# A minibinder at the tail and loop of a MazF family protein

A glutamate sits one residue from the end of our target, a MazF family transcriptional regulator from Pseudonocardiales. Its negative charge marks one side of a site that also takes in a helix and a leucine-bearing loop.

Target sequence: MRRGEVWRYRSVIEREGRSPLRLILSADSLIASSSVPTVYGAHFADTDPQSLVAVRVGEFGWANLVEIDRPLRSRLIERVGEATTVEMEQIDNALRATFEL

Starting minibinder, 79 residues: GLREIARDIRRLEAKLRALEEELRRARRSPEFERIFEEWKRVIYELFRLAPPENRHLVLKAYVAILRERKRARAIRAAQ

Backbone model:
Amino acid sequence: MRRGEVWRYRSVIEREGRSPLRLILSADSLIASSSVPTVYGAHFADTDPQSLVAVRVGEFGWANLVEIDRPLRSRLIERVGEATTVEMEQIDNALRATFEL
Amino acid sequence: GLREIARDIRRLEAKLRALEEELRRARRSPEFERIFEEWKRVIYELFRLAPPENRHLVLKAYVAILRERKRARAIRAAQ
């Protein structure tokens, strides 16, 4: 697992029509730390959220940086792909915009 | 129609350029923060009209101005 990878998340409560995917946002050094059972992830939307901080990532949909959560590592069950370098540059900018950094 | 949207985009872009010039002139003043809030309102209007393929450019411009804000805050903190 590395920053920028797209993983399938198994939620406790399944909801129809909601993407099970997460974009991994945590730094690789924090992902490598075994003392923390969670990572930061962005939700995906299947339709365009029309948000300045929503970024299209390949065929996975829109990573919506308004919707960041902390999935348990044990519930990230399958790596399905990763964002490109260009897409991650847009994600980084969306994070900066979200927090006005 | 498309001509009206394109005209509105050009008008908003001109307004952004004018506000950006005002931001540069206000770097040593608390006025920078007030002008930044007006600039931000215009950037969100531009985002609503921008074609989806151009949204990353609007985001890039926003981040560039956030950098200018950091510089302005550093200048004022040193006064």

The binder's helix 2 brings K40 to that glutamate, target E100, and sets Y44 and F47 against target L52. Helix 3 stretches from R55, paired with target D48, to R69, paired with E100.

All structures and outcomes here are computed, with none measured by experiment. Each round mutates the parent sequence, meaning the best design so far, and is compared with it.

## Helix 3 and the target's tail

How does L66F look for binding? Prediction: poor; binding deteriorates. On helix 3, L66 rests against the target's last residues, E100 and L101. Phenylalanine keeps only E100, and binder Y62 loses its hydrogen bond to that glutamate. Binder V63 picks up target A97, but the ring may be an awkward fit here. The leucine stays.

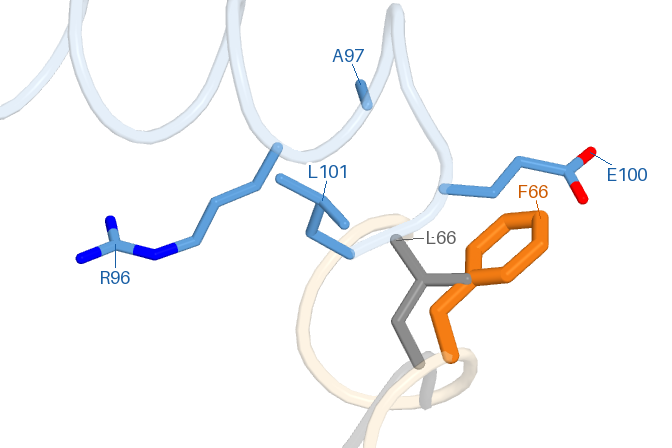
L66F near target E100 and L101, with the old side chain in gray, the new one in orange and target residues in blue. Each close-up shows one of several predicted models, with close polar atoms joined by dashes; some don't hold up in repeat predictions, and the text doesn't count them.

Is R55V+Y62E an upgrade over the parent sequence? Prediction: no, it's a severe downgrade. The variant has no reliably modelled position on the target. Valine cannot replace R55's salt bridge to target D48, and glutamate puts a negative charge where Y62 met target L52, A97 and the acidic E100. Either change could be responsible, and neither is kept.

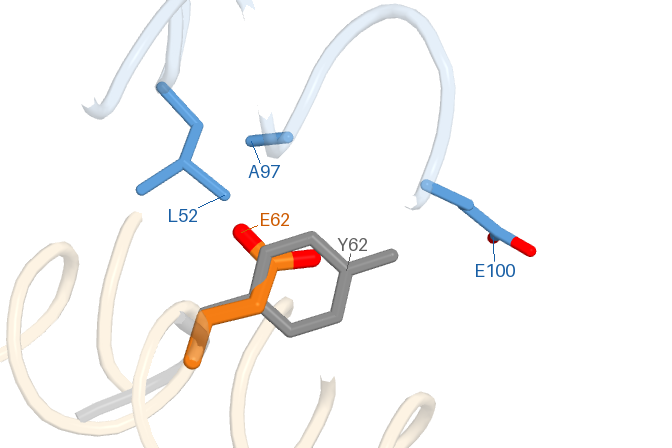
Y62E near target L52, A97 and E100, with the variant laid onto the earlier design's pose.

If we introduce R69N, does binding go down? Prediction: yes, it drops. Arginine forms a salt bridge with target E100, while the short, neutral asparagine makes no lasting contact. Binder K40 and Y62 also lose their bonds to E100, and L66 leaves target L101, suggesting that R69 steadies this whole end of the interface.

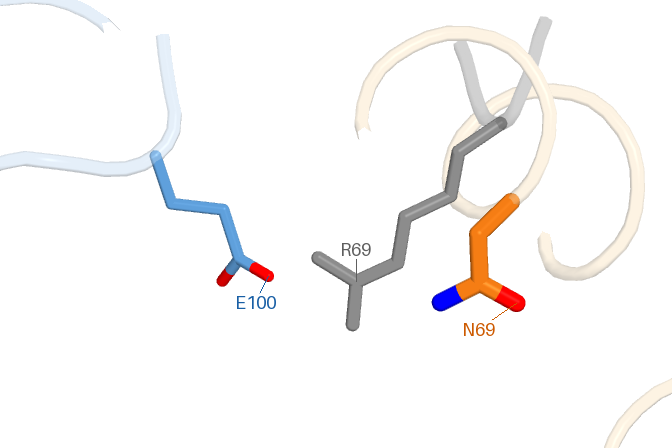
R69N beside target E100.

## Between the leucine loop and the glutamate

Does F47N+Y62F reduce the binder's affinity? Prediction: no, it raises it. F47 on helix 2 covers target Q50, S51 and L52, whereas asparagine touches only L52. F62 gives up tyrosine's hydrogen bond to target E100 but still lies against L52 and A97, nonpolar partners that suit a plain ring.

Meanwhile, binder R55 gains contact with L52 and a hydrogen bond to the S51 backbone, perhaps because the smaller residue 47 leaves it room. The predicted gain comes despite binder E37 now sitting near the like-charged E100. Neither mutation can take sole credit, and both enter the parent sequence.

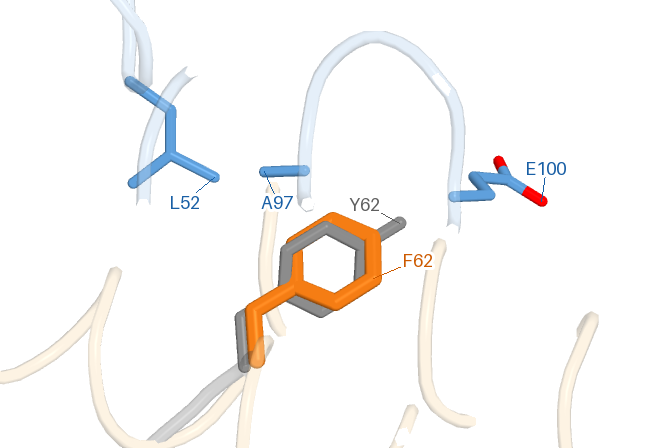
Y62F among target L52, A97 and E100.

Does V58Y+L66Y sacrifice binding strength? Prediction: yes, strength is sacrificed. V58 on helix 3 nestles against target L52, which the larger tyrosine only grazes, and Y66 keeps target E100 but loses L101. Binder N47 gains a hydrogen bond to the target's Q50 backbone, but Y44 leaves L52 and K40 loses its salt bridge. The added bulk may disturb how the helices sit, and the pair is dropped.

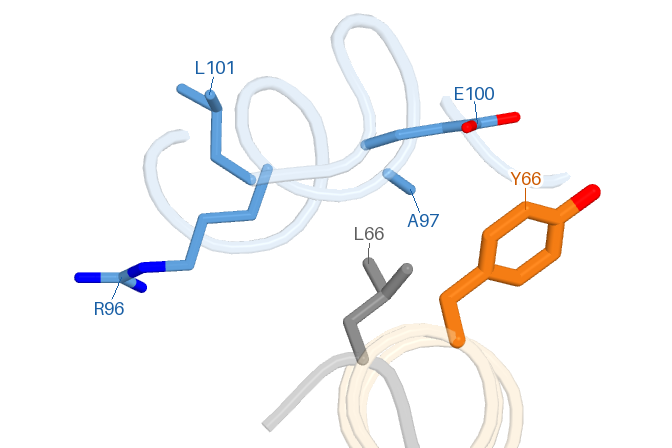
L66Y near target A97, E100 and L101.

How does K40L+N47V look for binding? Prediction: very poor; binding deteriorates sharply. Leucine has no charge to sustain K40's salt bridge and loses steady contact with target E100. Valine still touches target L52, as asparagine does, but binder Y44 loses L52 and R55 loses its bond to the S51 backbone. With disruption at both ends, the blame can't be divided.

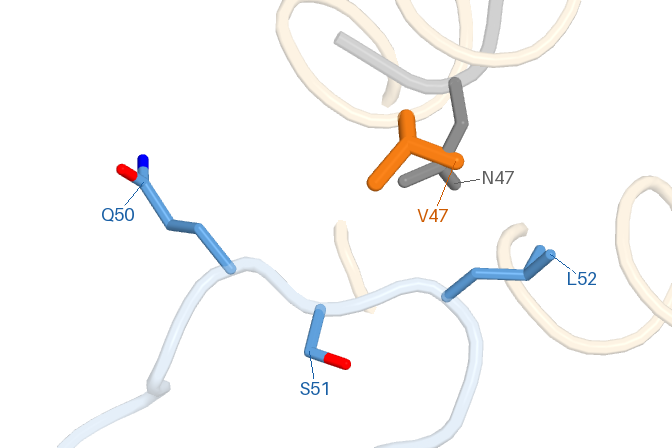
N47V beside target Q50, S51 and L52.

## The rim around target E100

Is L66K an upgrade over the parent sequence? Prediction: no, it's a large step down. A lysine near target E100 sounds attractive, yet no dependable complex emerges. Leucine lies against E100 and L101, so this position probably needs nonpolar packing more than another charge.

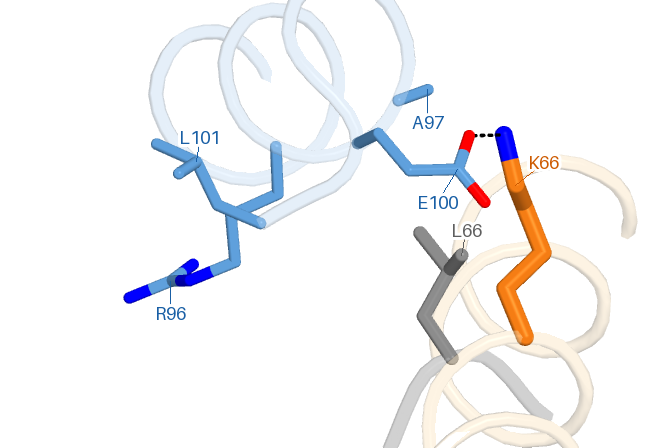
L66K near target R96, E100 and L101.

If we introduce K40R+L66F, does binding go down? Prediction: yes, it drops steeply. Arginine keeps lysine's charge but not its contact with target E100, and F66 again misses target L101. Binder K70 takes up a hydrogen bond to the E100 backbone as R69 loses one, and binder R67 approaches the like-charged target R96. The arginine's own share of the loss is unclear.

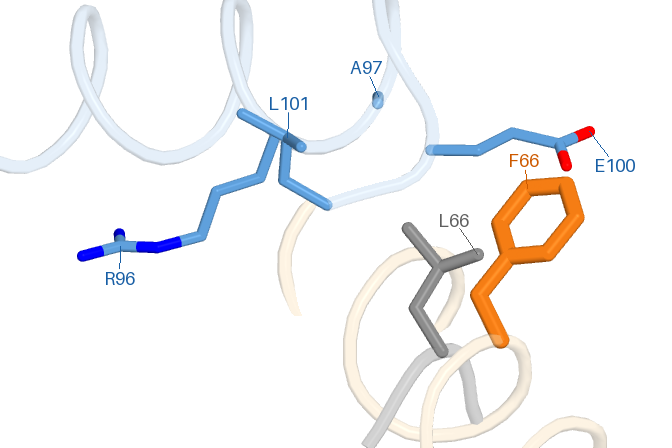
L66F near target R96, E100 and L101.

## Along the loop and the target helix

Does R55H reduce the binder's affinity? Prediction: yes, it reduces it. In the parent sequence, R55 pairs with target D48, hydrogen bonds to the backbones of S51 and A54, and lies along S51 and L52. Histidine retains only L52, touching it and bonding to its backbone. Shorter and mostly neutral, it seems unable to span the loop.

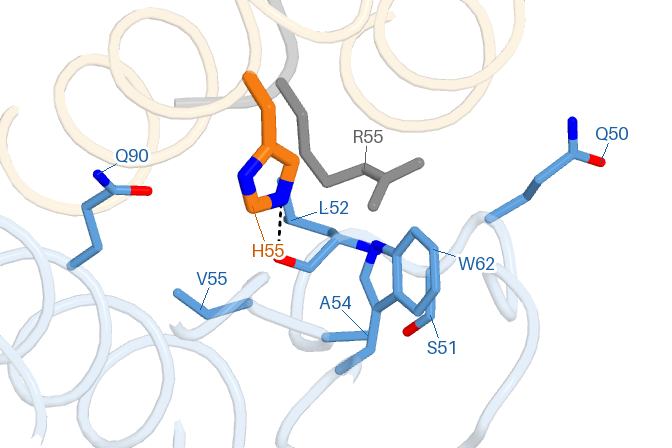
R55H near target S51, L52 and A54.

Does K40E+V63I sacrifice binding strength? Prediction: yes, a great deal of it. Glutamate replaces the lysine paired with target E100 and makes no stable contact, as expected of like charges. On the target helix, V63 touches N93 and R96, while isoleucine touches N93 and A97. Binder L66 also loses target L101. Charge reversal is a plausible culprit, but isoleucine's effect isn't separated from it.

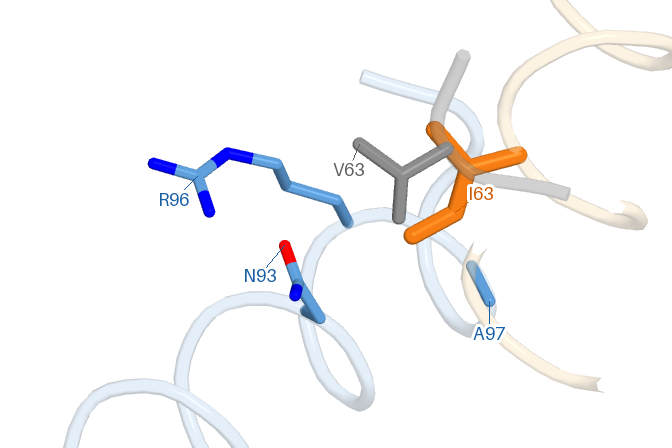
V63I against target N93, R96 and A97.

How does N47L look for binding? Prediction: poor; binding weakens. Leucine adds target S51 to asparagine's contact with L52, but binder R55 loses its hydrogen bonds to the S51 and A54 backbones. The S51 bond is also absent with phenylalanine or valine at 47, hinting that a nonpolar neighbor hinders the arginine.

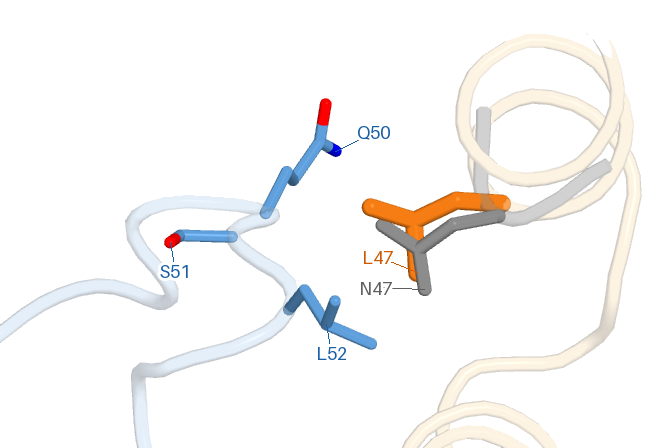
N47L beside target Q50, S51 and L52.

Is R55F an upgrade over the parent sequence? Prediction: no, it's a major downgrade, with no trustworthy placement on the target. Phenylalanine offers bulk but cannot supply arginine's salt bridge to target D48 or its side-chain hydrogen bonds. As with histidine, those missing polar links are the likely cause.

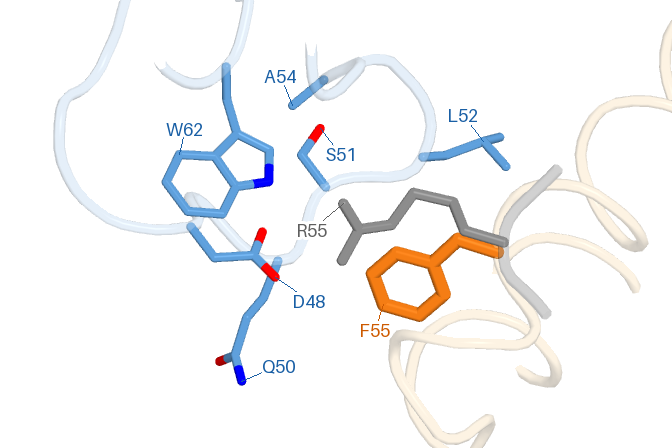
R55F near target D48, S51, L52 and A54.

## The edges of the interface

If we introduce L66F alone, now with N47 and F62 in place, does binding go down? Prediction: yes, it drops a long way. This time the ring keeps leucine's contacts with target E100 and L101 and adds A97. The contacts don't explain the result, so losing L101 can't be the whole story at this position.

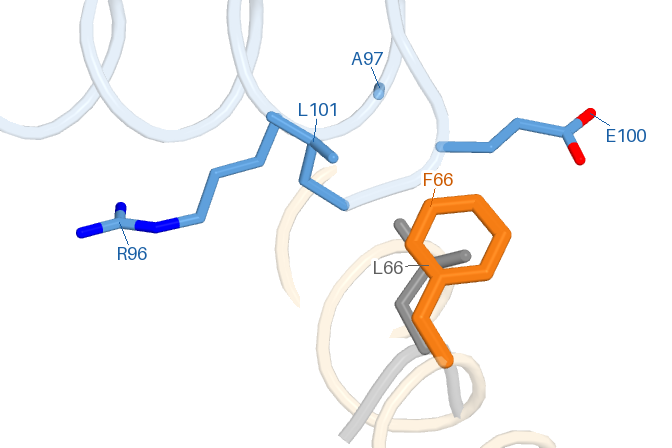
L66F among target A97, E100 and L101.

Does H56Q reduce the binder's affinity? Prediction: no, it raises it. Near the start of helix 3, the parent's histidine only brushes target Q90, while glutamine settles against it. A flexible polar side chain may fit this polar neighbor better than a rigid ring does. Q56 joins the parent sequence.

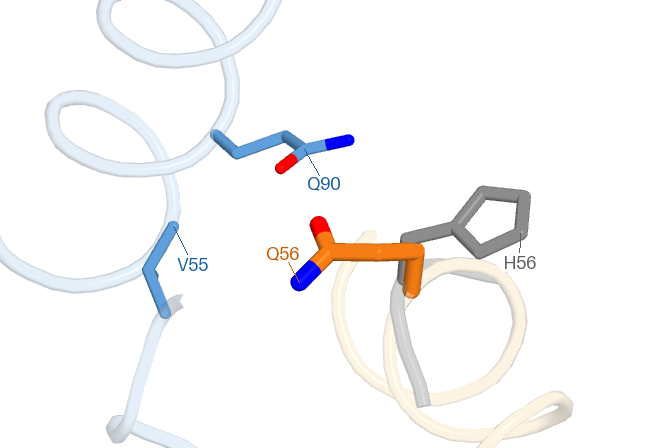
H56Q near target V55 and Q90.

Does L2P+Y44F sacrifice binding strength? Prediction: no, strength is roughly preserved. Position 2, in helix 1, stays clear of the target as leucine or proline. F44 meets target L52 just as tyrosine does, suggesting that the hydroxyl contributes little. Without a gain, the parent sequence stands.

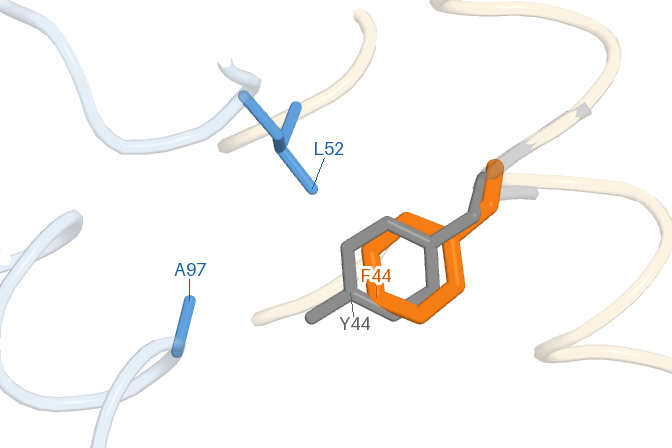
Y44F near target L52 and A97.

How does R69M look for binding? Prediction: poor; binding declines. Methionine is long but uncharged, and merely skims target E100, where arginine makes a salt bridge and a backbone hydrogen bond. Binder L66 loses target L101 too. Together with R69N, this suggests that length cannot stand in for arginine's charged tip, and R69 stays.

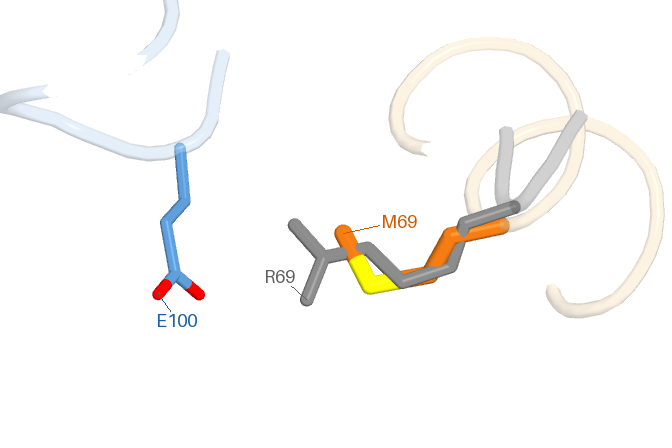
R69M beside target E100.

## What this target wants

The best design carries F47N+Y62F+H56Q. It has a confidently modelled interface and is predicted to bind far better than the starting minibinder.

Final sequence: GLREIARDIRRLEAKLRALEEELRRARRSPEFERIFEEWKRVIYELNRLAPPENRQLVLKAFVAILRERKRARAIRAAQ

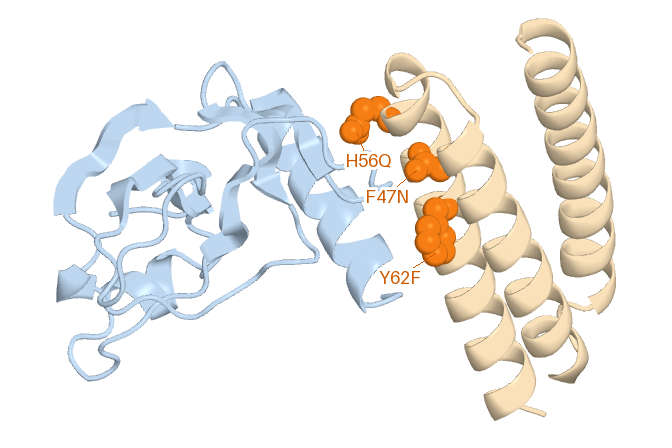
The final complex, with the target in pale blue, the binder in pale orange and the side chains that differ from the start as orange spheres.

The predictions favor a nonpolar center held between charged anchors. Binder Y44, V58, L59 and F62 gather around target L52, with L59, F62 and V63 extending onto the target helix. At the loop, arginine at 55 reaches target D48 and the nearby backbone, and its preferred neighbors are polar: asparagine at 47 and, facing target Q90, glutamine at 56. At the tail, binder R69 and K40 pair with target E100, although the case for lysine rests only on double mutants. Leucine is the favored partner for target E100 and L101 at position 66.

The same predictions argue against rings or lysine at 66, leucine at 47, and any loss of positive charge at 55 or 69. Acidic residues facing E100 from 40 or 62 also look risky, though each comes with a second mutation.